Engineer: The target is a phosphoribulokinase/uridine kinase domain-containing protein from a Gammaproteobacteria bacterium.

Target sequence: MYSQLISDFVDNETLPGSYREDALKFFVPLVDLIANRKLDSKRTLYLGINGAQGTGKTTLGKLLVTLLSAREFRVANFSIDDFYLTQSERKQLAESQHPLLATRGVPGTHDISLLMTKFEELKNLKAGQECKLPRFNKAIDNRYGTGDWQKLIGPIDVVILEGWFVGAFPQAAGDLERPINELEKTEDADGRWREYANHQLAGQYQSAFDQLDLLIMLKAPSFNQVSEWRSLQEEKLSKSASLDAPGIMDKEQLAKFIQHYERLTRHCLEYLPVKADVLFDLDTDHRIAGVYRQAN

Starting minibinder: MSKRFSLKDVLLPQYDKRTGKVFLISDREDPDNLASYRPRMIPFEDVLPEDREEVLRRHEEFRRLRREHPDLGWFRAFQLYLKR

Analyst: Every structure and binding outcome here is computed rather than measured.

Engineer: Would you expect the binder edits P39I, W74D and R76G to destabilise the complex?

Analyst: Yes, it is likely destabilised severely. Binder P39, on strand 3, rests against target F169 and Y271, and W74, on helix 2, against target F169 and K275, while R76 is peripheral. The candidate has no reliable placement. Swapping a large aromatic for a charge beside F169 is a plausible cause, but the edits can't be separated.

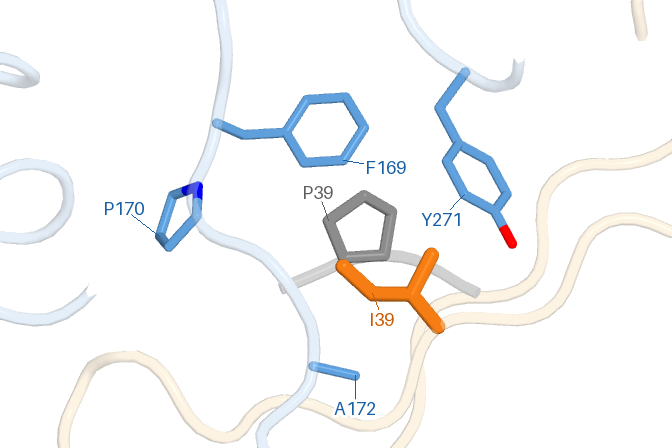
P39I, with the old side chain in gray, the new in orange, and target F169, P170, A172 and Y271 in blue. Here and below, any dashes link polar atoms that lie close in one sampled model; the text goes by what most predictions agree on, which may be fewer bonds.

Engineer: What's the likely effect of F75W?

Analyst: Likely a gain in binding. On helix 2, the phenylalanine meets only target D210. Tryptophan also reaches target F169 and hydrogen-bonds to Q206, and the binder backbone at 74 and 75 now bonds to D210. A larger ring with an NH donor seems to suit this partly polar patch. This becomes the reference.

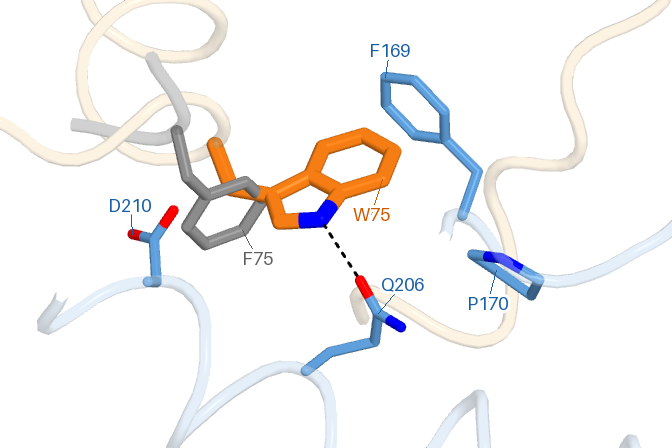
F75W with target F169, P170, Q206 and D210.

Engineer: Can R18A, Y37I and W74F be regarded as beneficial for engaging the target?

Analyst: No, they are predicted to be highly detrimental. Binder R18, in a loop, lies along target K219, P273, L279 and Y292 and forms a salt bridge with D281. Alanine offers neither that reach nor that charge. W74 also shrinks, while Y37 only grazes target P170. No dependable complex emerges, and the blame may be shared.

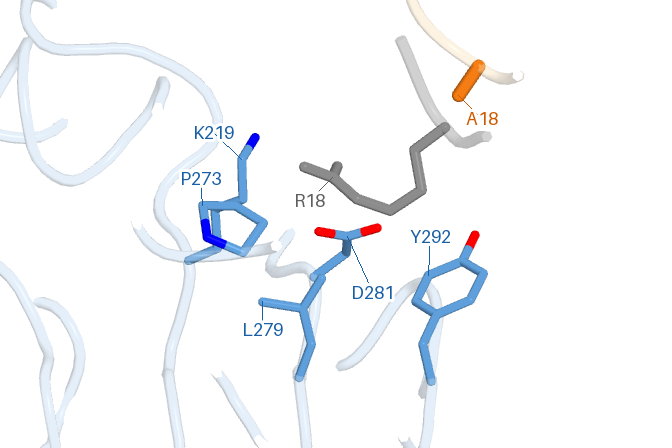
R18A with target K219, P273, L279, D281 and Y292.

Engineer: Is this binder improved by M41G with W75F?

Analyst: It appears not; predicted binding worsens sharply. Binder M41, on strand 3, covers target E270 and Y271 and bonds to Y271 through its backbone, whereas glycine hardly reaches it. W75F undoes the earlier gain, giving up target F169 and the hydrogen bonds to Q206 and D210. Both edits probably contribute.

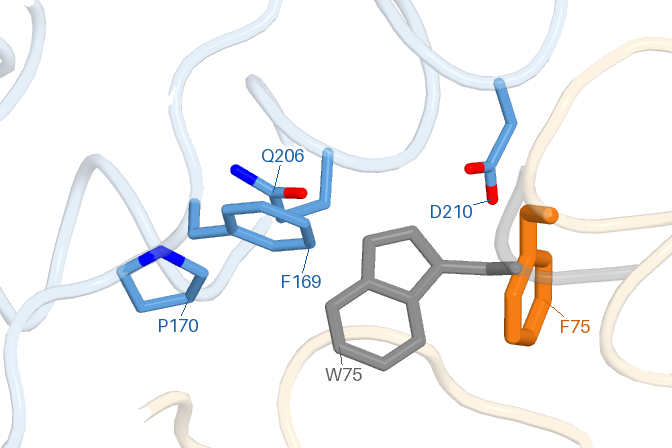
W75F with target F169, P170, Q206 and D210.

Engineer: Tag the R63Q candidate: better, worse or tie.

Analyst: A predicted tie. On helix 1, glutamine keeps the arginine's contact with target Q294 but drops its hydrogen bond to that backbone, which suggests the bond matters little. The reference keeps R63.

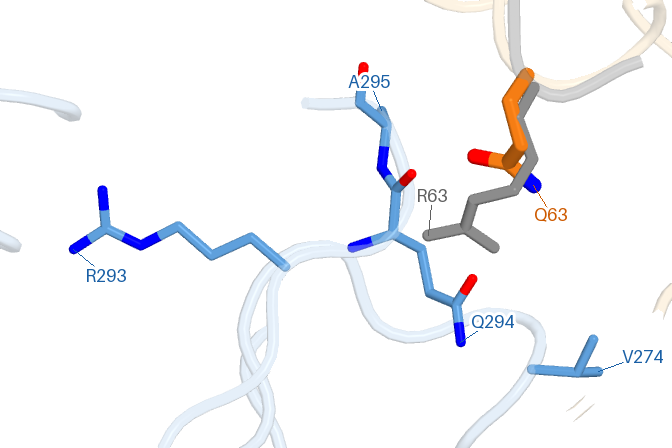
R63Q with target V274, R293, Q294 and A295.

Engineer: How's binding affected by D16E, P39G and R67L?

Analyst: Very negatively, as modelled. Binder D16 only skims target P273 and V274, R67 touches target A295, and P39 sits against the aromatic pair F169 and Y271. The candidate finds no convincing position. Glycine removes nonpolar surface and may loosen strand 3, though its share is unknown.

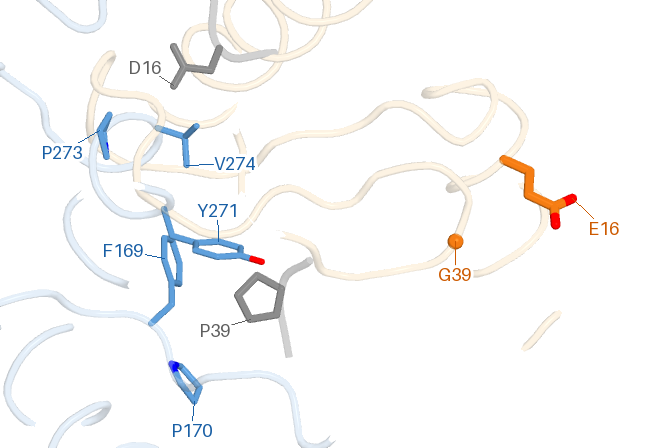
P39G and D16E laid onto the earlier design's pose, with target F169, P170, Y271, P273 and V274.

Engineer: Would you expect A35L, P39I and R66W to destabilise the complex?

Analyst: Yes, likely by a lot. Binder L35, in a loop, extends beyond target A202 to P170 and H199, but I39 trades target F169 for A172, and W66, on helix 1, loses the arginine's salt bridge to target D277. The binder repositions, also breaking its K21 bridge to target E270. The new contacts apparently don't compensate.

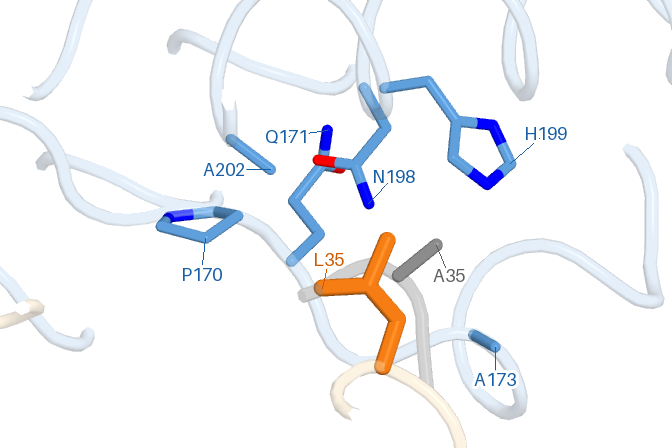
A35L, with the old binder laid onto the new pose, and target P170, Q171, A173, N198, H199 and A202.

Engineer: What's the likely effect of R40E?

Analyst: Likely no real change. Either side chain at this strand 3 position only brushes target Y271, which may be why reversing the charge is tolerated. The edit isn't kept.

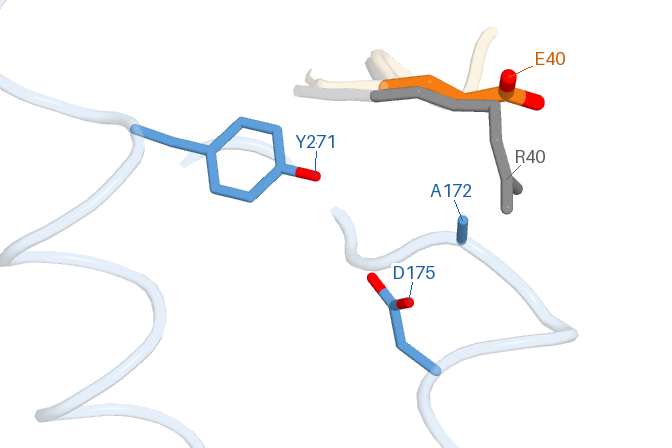
R40E with target A172, D175 and Y271.

Engineer: Can P39R, M41E and R63Y be regarded as beneficial?

Analyst: No, they are expected to be very detrimental, and the binder can't be placed with confidence. Two nonpolar binder residues facing target Y271 become charged, with E41 presumably near the like charge of target E270. That is a reasonable explanation, but R63Y also alters the contact with target Q294.

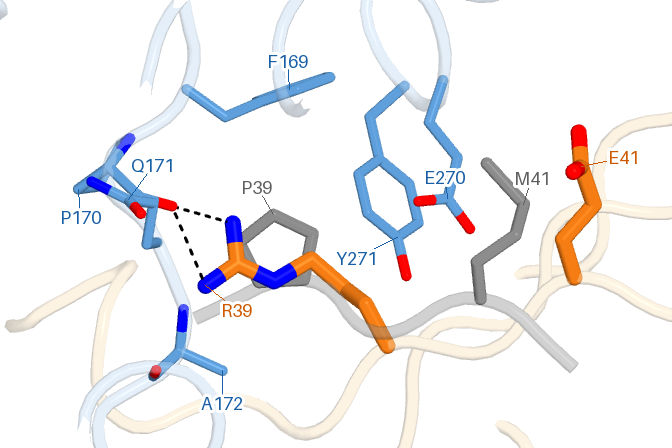
P39R and M41E with target F169, P170, Q171, A172, E270 and Y271.

Engineer: Is this binder improved by R18E with R63H?

Analyst: It appears not; modelled binding falls steeply. Binder E18 keeps none of the arginine's contacts reliably, H63 slips off target Q294, and the binder moves. Although target K219 is nearby, glutamate doesn't pair with it. I suspect the lost packing and D281 salt bridge, but R18E isn't tested alone.

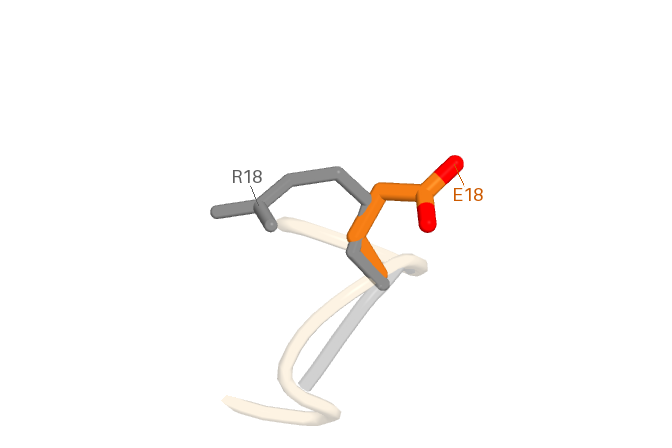
R18E, with the old binder laid onto the new pose and no target residue close enough to draw.

Engineer: Better, worse or tie for R38Q, M41F and R63T?

Analyst: Much worse, by prediction. Binder R38, on strand 3, lies against target P170 and A172 and hydrogen-bonds to the Q171 backbone, and the shorter glutamine largely lets go. F41 still meets target E270 and Y271 but loses the backbone bond, and T63 makes no lasting contact. No single loss can be blamed.

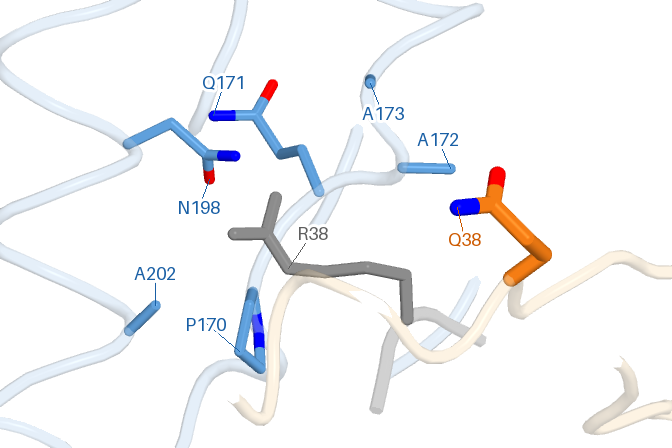
R38Q with target P170, Q171, A172, A173, N198 and A202.

Engineer: How's binding affected by R66Q?

Analyst: Negatively, in the prediction. The arginine bridges to target D277 and hydrogen-bonds to the K275 backbone; neutral glutamine does neither. Binder R18 and K21 lose contacts too, so R66 may help hold the whole binder in register.

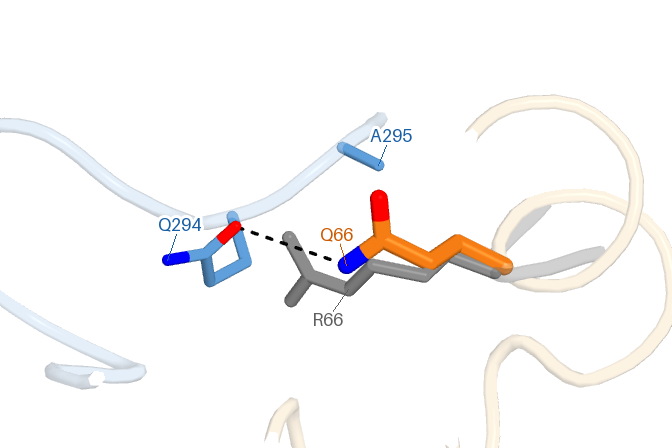
R66Q, with the old binder laid onto the new pose, and target Q294 and A295.

Engineer: Would you expect W74N to destabilise the complex?

Analyst: Yes, it is likely destabilised greatly. Asparagine gives up the ring's packing with target F169 and K275, and the backbone bond to D210. The binder settles differently, with new hydrogen bonds to target K275 and D277. These apparently can't replace a tryptophan, consistent with the candidates containing W74D and W74F.

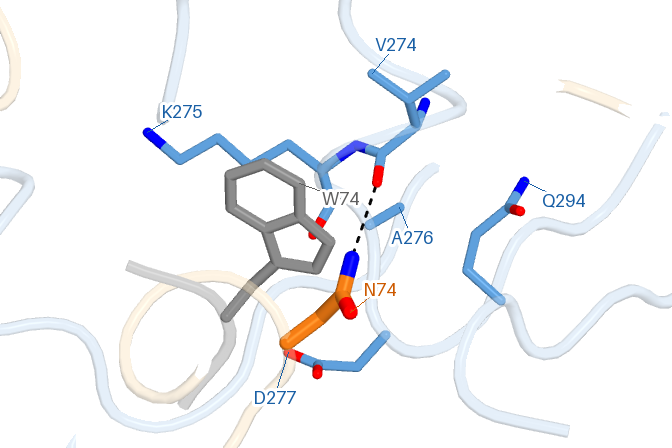
W74N, with the old binder laid onto the new pose, and target V274, K275, A276, D277 and Q294.

Engineer: What's the likely effect of Q14I, P39M and R63Q?

Analyst: Likely a gain in binding. Binder I14, on strand 1, touches target V274 less than the glutamine does, M39 keeps target F169 but leaves Y271, and Q63 loses the hydrogen bond to target Q294. Binder L34 and A35 gain target P170, and R76 presses closer to D210, while other contacts vanish. The contacts don't clearly explain the gain. R63Q alone ties, which hints at the other two edits. All three enter the reference.

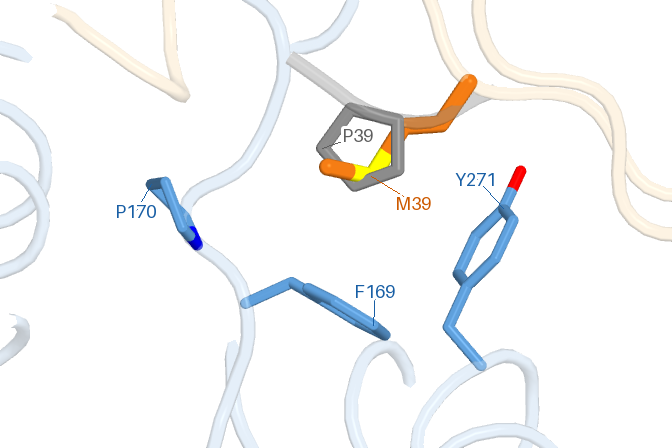
P39M with target F169, P170 and Y271.

Engineer: Can M39P with R66K be regarded as beneficial?

Analyst: No, the pair is predicted to be detrimental. Proline meets target Y271 instead of F169, and binder L34 and A35 leave target P170. Lysine retains the charge but doesn't keep the bridge to target D277, perhaps lacking arginine's reach. Either edit could be responsible.

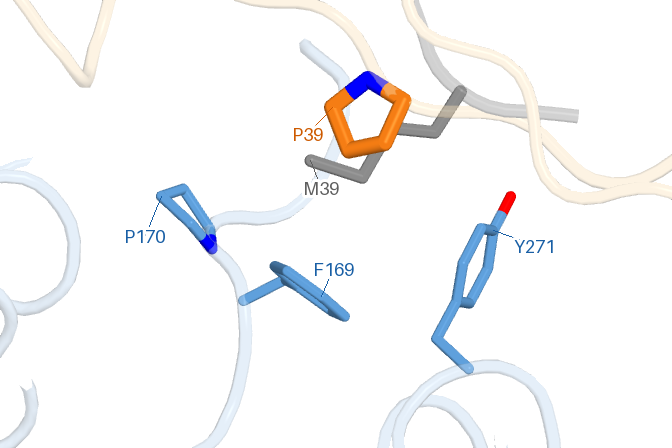
M39P with target F169, P170 and Y271.

Engineer: Is this binder improved by A35S, M41F and R66W?

Analyst: It appears not; computed binding is far weaker. Binder S35 keeps target P170, but F41 loses target Y271, holding only V274, and W66 exchanges the D277 salt bridge for contact with target K275. The backbone bonds from binder 74 and 75 to target D210 go too, so the added bulk may disturb the fit.

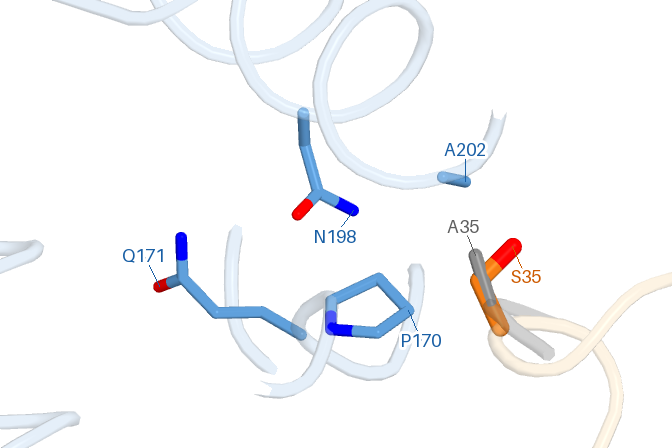
A35S with target P170, Q171, N198 and A202.

Engineer: Tag D16L with R76K: better, worse or tie.

Analyst: Better, by prediction. On strand 1, leucine nestles against target V274, which aspartate only skims, and binder I14 joins it. K76 preserves the arginine's salt bridge and backbone bond to target D210. The improved nonpolar match is a plausible source, though neither edit is isolated. Both are carried forward.

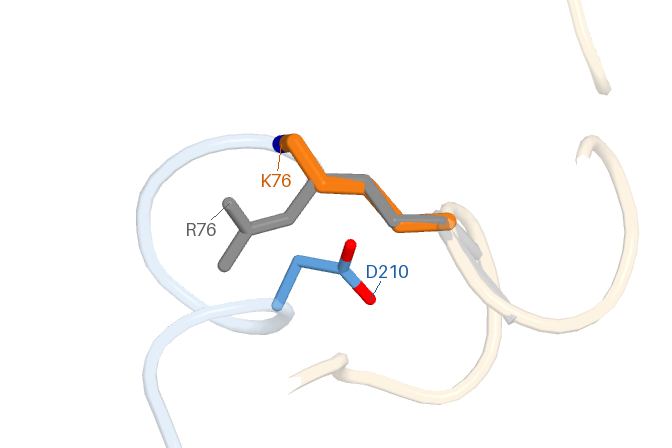
R76K with target D210.

Engineer: Which design is best overall?

Analyst: That one, carrying Q14I, D16L, P39M, R63Q, F75W and R76K. It is predicted to bind far better than the start, with a confidently modelled interface.

Final sequence: MSKRFSLKDVLLPIYLKRTGKVFLISDREDPDNLASYRMRMIPFEDVLPEDREEVLRRHEEFQRLRREHPDLGWWKAFQLYLKR

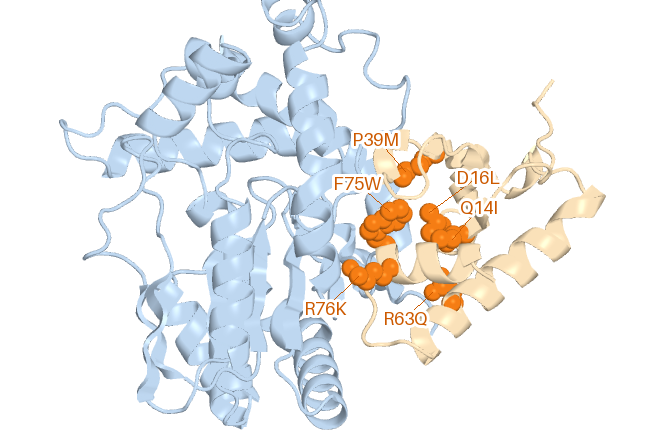
The final complex, with the target pale blue, the binder pale orange, and side chains that differ from the start as orange spheres.

Engineer: What does this target want from a binder?

Analyst: The predictions favor nonpolar cover for target F169, P170, Y271 and V274, supplied by binder I14, L16, F23, L34, A35, M39, M41 and W74. Around that, they favor positive partners for the target's aspartates: binder R66 for D277, R18 for D281 and K76 for D210, with tryptophan at 75 and the helix 2 backbone also bonding to D210.

Single edits give the firmest support to binder W74, W75 and R66, while R40E and R63Q make little predicted difference. Avoid a small polar residue at 74 or losing the arginine at 66. On weaker evidence from combined edits, also avoid replacing R18, putting glycine or a charge at 39 or 41, and putting phenylalanine at 41.